Q: The target is an RNA polymerase alpha subunit C-terminal domain-containing protein from Leptolyngbyales: MNNPVHPLLQTTAIEALELSMQAHGFLKRSQIHTIADLLNYTQEDLRILDPSSAHEVITALHERLGIALPQAAGDLDDQMA

The starting antibody Fv, numbered sequentially along each chain, is: VH: QVQLQESGPGLVKPSETLSLTCTVSGFSVSGYKWHWVRQAPGKGLEWLGVIFISGETKYNTPFTSRLTISVDTSKNQFSLKLSSVTAADTAVYYCARDRAPGLDHWGQGTLVTVSS VL: EIVLTQSPDFQSVTPKEKVTITCRASQSVGKILHWYQQKPDQSPKLLIKHASALQSGIPSRFSGSGSGTDFTLTINSLEAEDAATYYCQQLINGPSTFGQGTKLEIK

Predicted structure:
């Protein structure tokens, strides 16, 4: 059985991650408003987009919500099917 | 495997509403952002709008009064309605998936002609 | 609105040559700039996302670079199958826009 994104994550705002102003601004500029939006990204995506904020975002997802982003895009396609 | 397919009438009369549906197979419509893009014959790509995972929408400025994008999760589809069409709305219409961001999957496109 | 201006509009190219296409944004888009290839009568295909990240399945002769306002798509050794129109796209805050396109033809 596929376990899709939990419905609460579709409406849970990124403020739940309690990020620094810099990391929060990065996510807002990237049109990432909810946890569900963020789950479509890989760790590699975040590092390319904003190297200075990527580690903080990845760590906050893991430590606050128990969610690990895939390392790279190949991992995403296999897991989402 | 993963496919997007546009469907709807190929011919629409001026002043009426153009209505298209994109049917998604291979994954849930609920997990991604969805875009509509069009291309007039012989012209470039024109972005129309997006529906976010939250259900919020954002439309290109010329279309804000005429465009509606919506999702039907029970049918695994999303749709476009464009009201008050003219010949300038004749184009190939594409639906596309947005992931991280980037339009990584596109439908085949459907030509819609606006003509009397 | 962020305007993307591509250069050149059109280029006729010999196979095996290096091709460079530019995209200039009217204001900074950071790295949220994507490149698409569209062959005649086909849907666009994502080549490069985030200015420089090559999509899975895209040949390594394609590369992208840039940040902010100036971006480049490079094809290091052009092949006949690369004859297509290429578009850049920005997806930062505000309405998304595409460049006007660059058409490559084979001599």
């Amino acid at each position: 059985m596929n376990n899709p994104v939990h419905p609460l994550l579709q409406t849970t705002a990124i403020e739940a991650l309690e990020l620094s102003m810099q990391a929060h601004g990065f996510l807002k500029r990237s049109q990432i408003h909810t946890i569900a939006d963020l789950l479509n990204y890989t760790q590699e995506d975040l590092r390319i987009l904003d190297p200075s904020s990527a580690h903080e975002v990845i760590t906050a997802l893991h430590e606050r919500l128990g969610i690990a982003l895939p390392q790279a895009a190949g991992d995403l396609d296999d897991q989402m099917a | 495997q993963v496919q997007l397919q546009e469907s709807g009438p190929g011919l629409v009369k001026p002043s009426e509403t153009l209505s298209l549906t994109c049917t998604v197979s291979g994954f849930s419509v609920s997990g991604y952002k969805w875009h509509w893009v069009r291309q007039a014959p012989g012209k470039g790509l024109e972005w129309l709008g997006v529906i976010f995972i939250s259900g919020e929408t954002k439309y290109n400025t010329p279309f804000t009064s005429r465009l509606t994008i919506s999702v039907d999760t029970s049918k695994n589809q999303f749709s476009l309605k464009l009201s008050s069409v003219t010949a300038a709305d004749t184009a190939v219409y594409y639906c596309a998936r947005d992931r991280a961001p980037g339009l990584d999957h596109w439908g085949q496109g459907t030509l819609v002609t606006v003509s009397s | 609105e962020i305007v993307l201006t591509q250069s050149p509009d059109f280029q006729s190219v010999t196979p095996k040559e290096k091709v460079t296409i530019t995209c200039r944004a009217s204001q900074s888009v950071g790295k949220i700039l994507h490149w698409y290839q569209q062959k005649p009568d086909q849907s666009p295909k994502l080549l490069i996302k985030h200015a420089s990240a090559l999509q899975s399945g895209i040949p390594s002769r394609f590369s992208g670079s840039g940040s902010g306002t100036d971006f480049t798509l490079t094809i290091n050794s052009l092949e006949a199958e690369d004859a297509a129109t290429y578009y850049c796209q920005q997806l930062i805050n505000g309405p998304s826009t595409f460049g006007q396109g660059t058409k490559l033809e084979i001599k």

A: Every structure and outcome here is computed, not measured by experiment.

Q: Rate light Leu91 to Pro as positive, negative or null for affinity.

A: Strongly negative, the prediction says. In CDR-L3, Leu91 only grazes target Gln31, but with proline the antibody cannot be placed reliably on the target. Proline restricts the backbone and removes its amide hydrogen, so it may distort the loop.

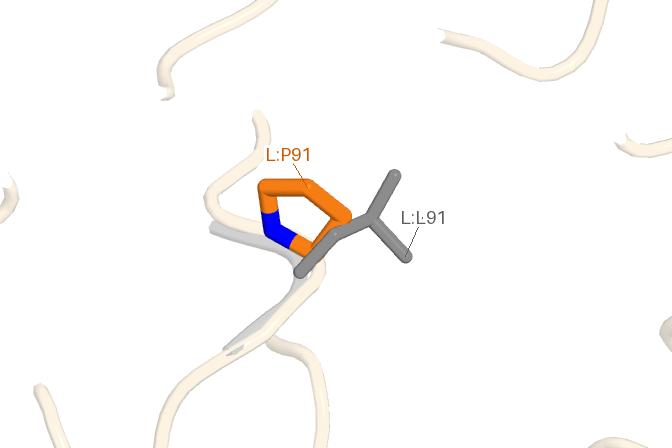
Light Leu91 to Pro, with the old side chain gray and the new one orange; target residues, blue in close-ups, are too distant to appear here. Dashes in these pictures mark polar contacts in a single prediction; only those that persist from model to model count as bonds in the text.

Q: How does light Lys31 to Trp affect the thermodynamic favourability of binding?

A: It is predicted to go down sharply. Lys31 of CDR-L1 rests against target Ile48, whereas the mutant has no dependable binding mode. A rigid indole may not fit where a flexible chain does.

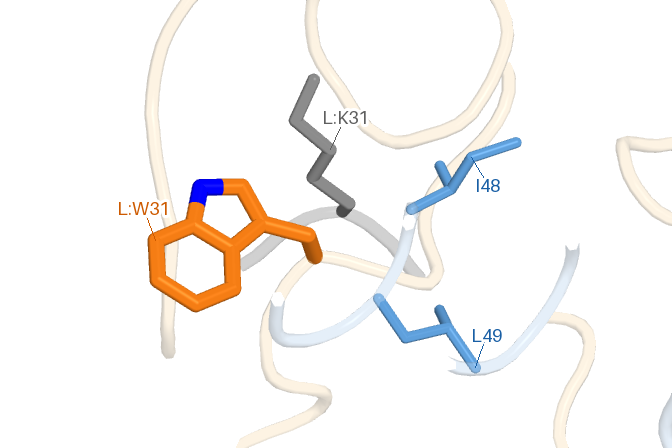
Light Lys31 to Trp, with target Ile48 and Leu49.

Q: How does light Leu91 to Asn compare with the current lead in affinity?

A: It is predicted to outperform the starting design, and becomes the current lead. Where leucine brushes target Gln31, asparagine hydrogen-bonds to it through both backbone and side chain. Pairing one amide with another probably explains the gain.

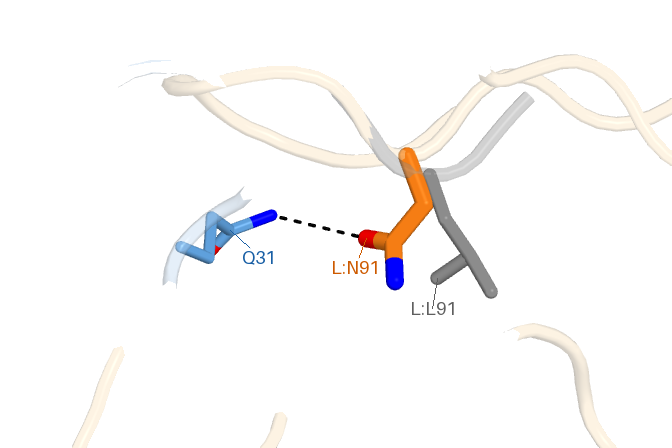
Light Leu91 to Asn, with target Gln31.

Q: Will heavy Ile53 to Trp let the antibody engage the target more strongly?

A: No, far less strongly, by prediction. Ile53 of CDR-H2 nestles against target Gln10, Ala36 and Asp37. With tryptophan no convincing complex emerges, which suggests too little room for the rings.

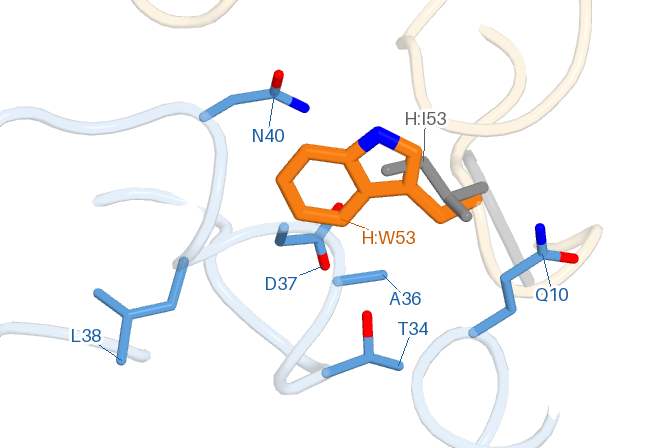
Heavy Ile53 to Trp, laid onto the current lead's pose, with target residues including Gln10, Ala36 and Asp37.

Q: Explain what light Ser52 to Phe does to binding.

A: It impairs predicted binding. Either residue at this CDR-L2 position only skims target Ile48. Elsewhere, light Lys31 gains a hydrogen bond to the Ile48 backbone, but light His50 loses its bond to target Asp45, and light Asn91 its side-chain bond to target Gln31. The ring may shift the interface while adding little packing.

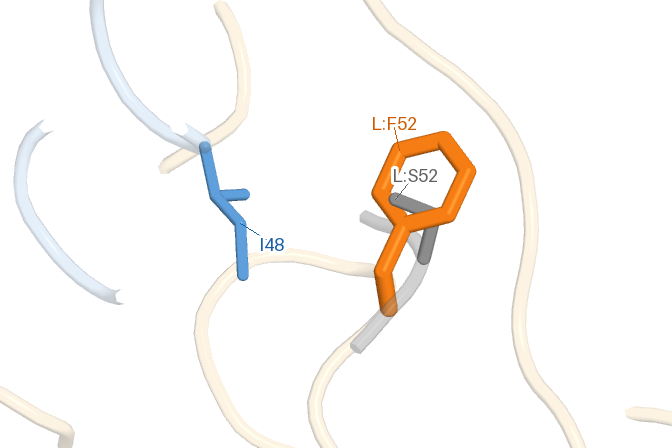
Light Ser52 to Phe, with target Ile48.

Q: Is heavy Ile53 to Ser positive, negative or null for affinity?

A: Negative, as modelled. Serine trades packing against target Gln10, Ala36 and Asp37 for hydrogen bonds to target Thr34 and Asp37, and the light Gly94 backbone gains one to target Gln31. These apparently do not repay the lost nonpolar contact. Given the tryptophan result, the site seems to prefer a medium-sized hydrophobic residue.

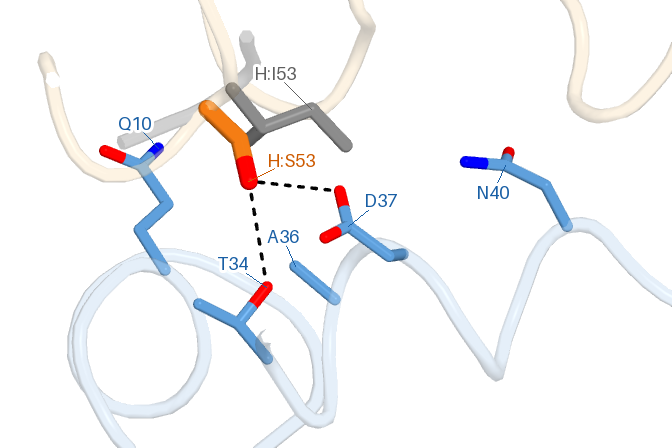
Heavy Ile53 to Ser, with target Gln10, Thr34, Ala36, Asp37 and Asn40.

Q: What happens to the favourability of binding with heavy Ala100 to Phe?

A: It is computed to fall steeply. Ala100 of CDR-H3 sits against target Asn40 and Tyr41, and the mutant finds no reliable placement. A space that suits a methyl group probably cannot take an added phenyl ring.

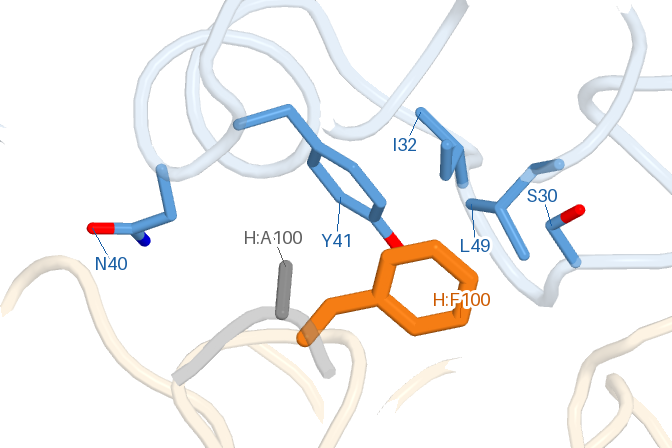
Heavy Ala100 to Phe, laid onto the current lead's pose, with target residues including Asn40 and Tyr41.

Q: How does the affinity of light Gly94 to Gln compare with the current lead's?

A: It is predicted to fall far short. Gly94 of CDR-L3 has only marginal contact with target Gln31, and with glutamine the bound arrangement becomes uncertain. The contacts do not explain this, though the loop may need glycine's small size or backbone freedom.

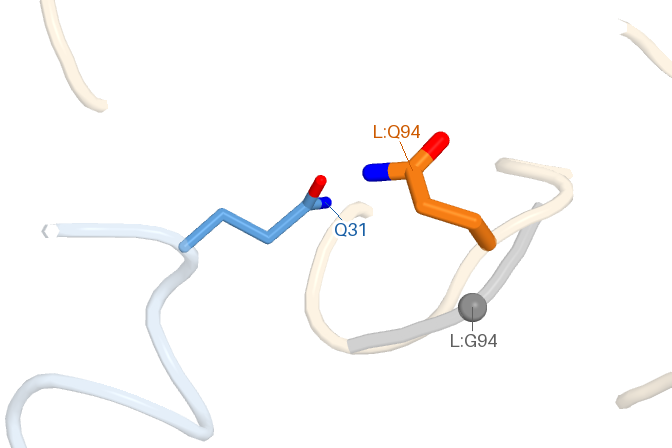
Light Gly94 to Gln, laid onto the current lead's pose, with target Gln31.

Q: Will light Asn93 to Trp make the antibody hold the target more strongly?

A: No, much less strongly, in the prediction. Asn93 of CDR-L3 lies against target Arg29, and their backbones share a hydrogen bond. Tryptophan yields no trustworthy complex, perhaps because its bulk prevents that close approach.

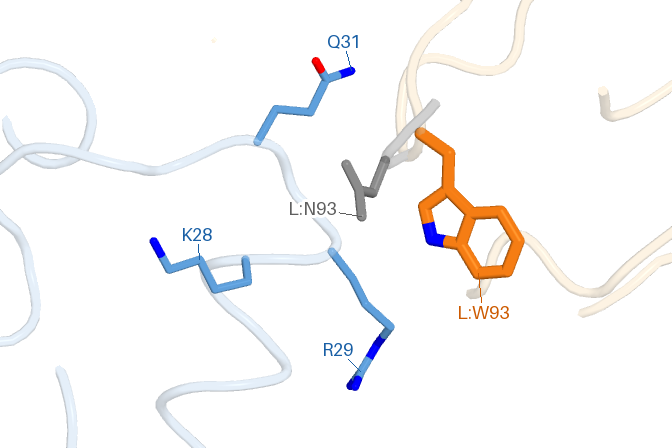
Light Asn93 to Trp, laid onto the current lead's pose, with target Lys28, Arg29 and Gln31.

Q: Explain what light Asn93 to Asp does to binding.

A: It enhances predicted binding, and joins light Asn91 in the current lead. Aspartate keeps the packing and backbone hydrogen bond with target Arg29, while heavy Arg99 gains contact with target Asp78. The side chain is nearly the same shape but negative, which plausibly suits the positive Lys28 and Arg29 of the target, although no salt bridge is modelled there.

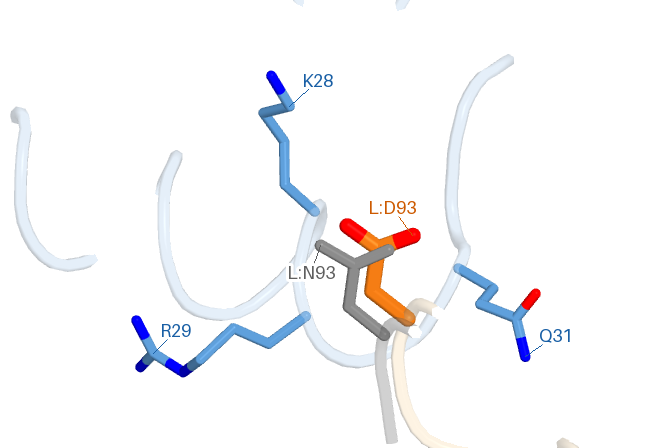
Light Asn93 to Asp, with target Lys28, Arg29 and Gln31.

Q: Rate heavy Pro101 to Gly as positive, negative or null for affinity.

A: Positive, by prediction, so the current lead takes this substitution too. Pro101 of CDR-H3 presses on target Tyr41, which glycine hardly reaches, and light His50 loses its hydrogen bond to target Asp45. These losses do not explain a gain. Possibly glycine lets the loop settle with less strain.

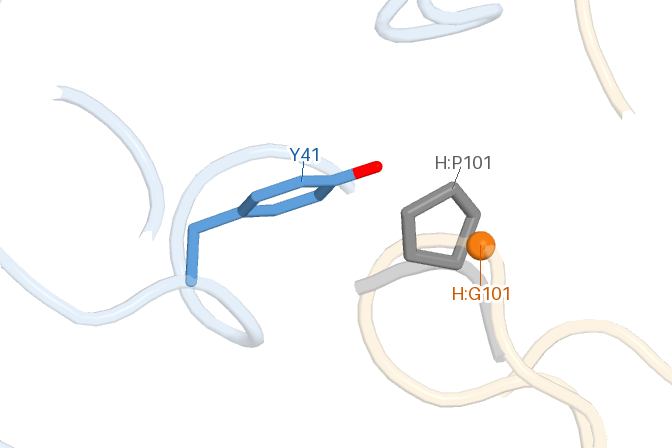
Heavy Pro101 to Gly, with target Tyr41.

Q: How is the favourability of binding affected by heavy Tyr32 to Ser?

A: It is computed to be about the same, and the current lead keeps tyrosine. Serine gives up most of this CDR-H1 position's contact with target Asn40, and heavy Lys33 stops resting on target Asp37. A new hydrogen bond from heavy Arg99 to target Asn40 may compensate.

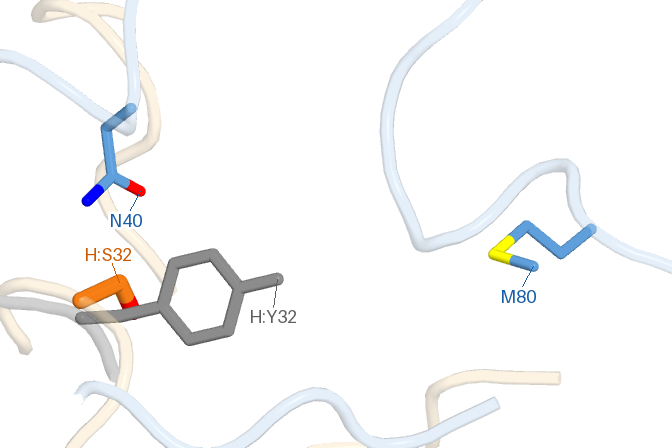
Heavy Tyr32 to Ser, with target Asn40 and Met80.

Q: How does light His50 to Trp stand against the current lead in affinity?

A: It is expected to fall short. His50 of CDR-L2 lies against target Asp45 and Leu49. Tryptophan keeps both contacts and adds target Tyr41, but heavy Lys58 loses its hydrogen bond to target Gln31. The larger ring may nudge the target out of its better alignment.

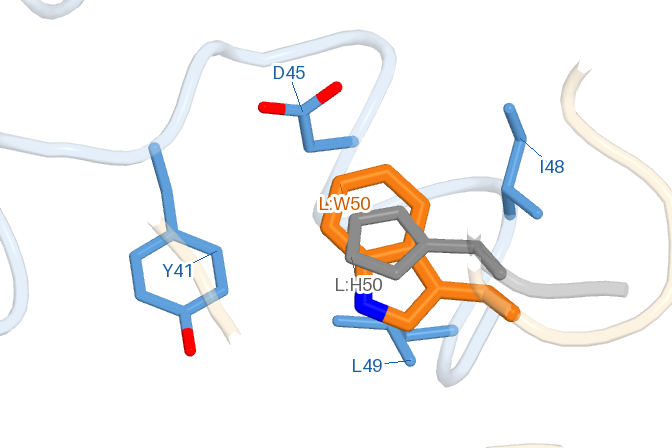
Light His50 to Trp, with target Tyr41, Asp45, Ile48 and Leu49.

Q: Will heavy Gly101 to Glu let the antibody engage the target more strongly?

A: No, far less strongly, as modelled. Unlike glycine, glutamate reaches target Ser30 and Tyr41 fully and hydrogen-bonds to the tyrosine, while heavy Glu56 loses its bond to target His33. Partly burying a charge may cost more than the new contacts return. Both proline and glutamate touch the target more than glycine does, yet fare worse.

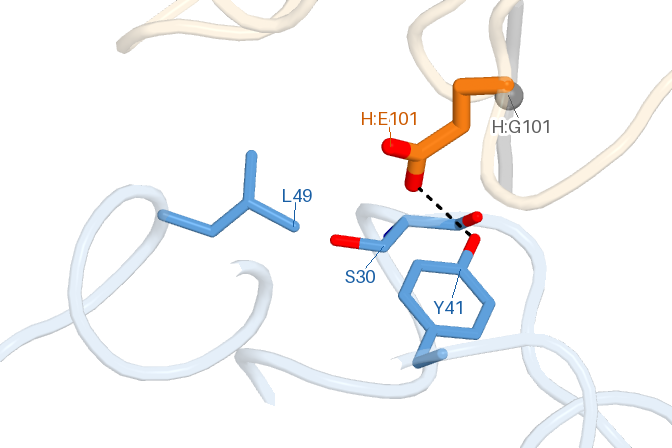
Heavy Gly101 to Glu, with target Ser30, Tyr41 and Leu49.

Q: Explain what heavy Phe27 to Asn does to binding.

A: It leaves predicted binding essentially unchanged, and phenylalanine stays. Phe27 of CDR-H1 leans on target Asn2, while asparagine makes no lasting contact. That interaction near the target's N-terminus probably contributes little.

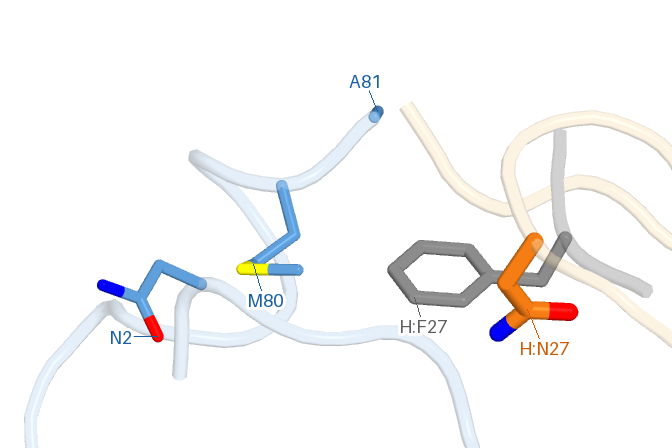
Heavy Phe27 to Asn, with target Asn2, Met80 and Ala81.

Q: Which design is best overall?

A: The mutant combining light Leu91 to Asn, light Asn93 to Asp and heavy Pro101 to Gly. It is predicted to bind far better than the start, with a confidently modelled interface. Its sequence is: VH: QVQLQESGPGLVKPSETLSLTCTVSGFSVSGYKWHWVRQAPGKGLEWLGVIFISGETKYNTPFTSRLTISVDTSKNQFSLKLSSVTAADTAVYYCARDRAGGLDHWGQGTLVTVSS VL: EIVLTQSPDFQSVTPKEKVTITCRASQSVGKILHWYQQKPDQSPKLLIKHASALQSGIPSRFSGSGSGTDFTLTINSLEAEDAATYYCQQNIDGPSTFGQGTKLEIK

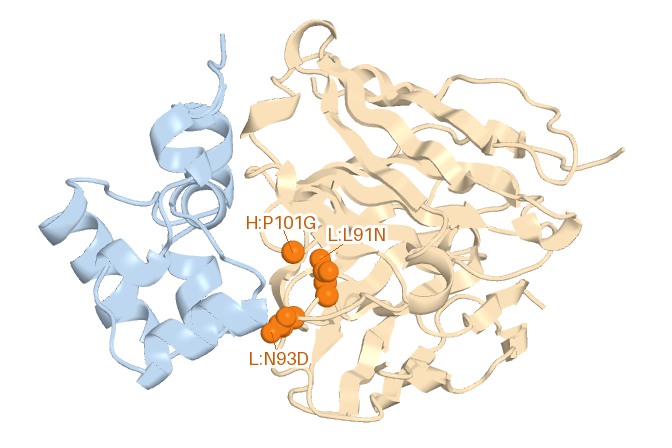
The whole final complex, with the target pale blue, the antibody pale orange and the side chains that differ from the start as orange spheres.

Q: What does this target want from a binder?

A: The predictions favour polar partners around target Gln31, which hydrogen-bonds with light Asn91, heavy Lys58 and, through its backbone, heavy Lys33. They also favour a compact acidic residue at light 93 beside target Arg29, a medium-sized hydrophobic one at heavy 53 against target Gln10 and Ala36, and small ones at heavy 100 and 101 facing target Tyr41. Light Lys49 forms a salt bridge with target Asp45, and the heavy Gly31 backbone bonds to target Asn40, though no mutant tests either. The rings at heavy 27 and 32 each appear dispensable.

The predictions disfavour large aromatics at light 31, 50, 52 and 93 or heavy 53 and 100, along with proline at light 91, glutamine at light 94, serine at heavy 53 and glutamate at heavy 101. On this surface they reward matching size and polarity over simply adding contacts.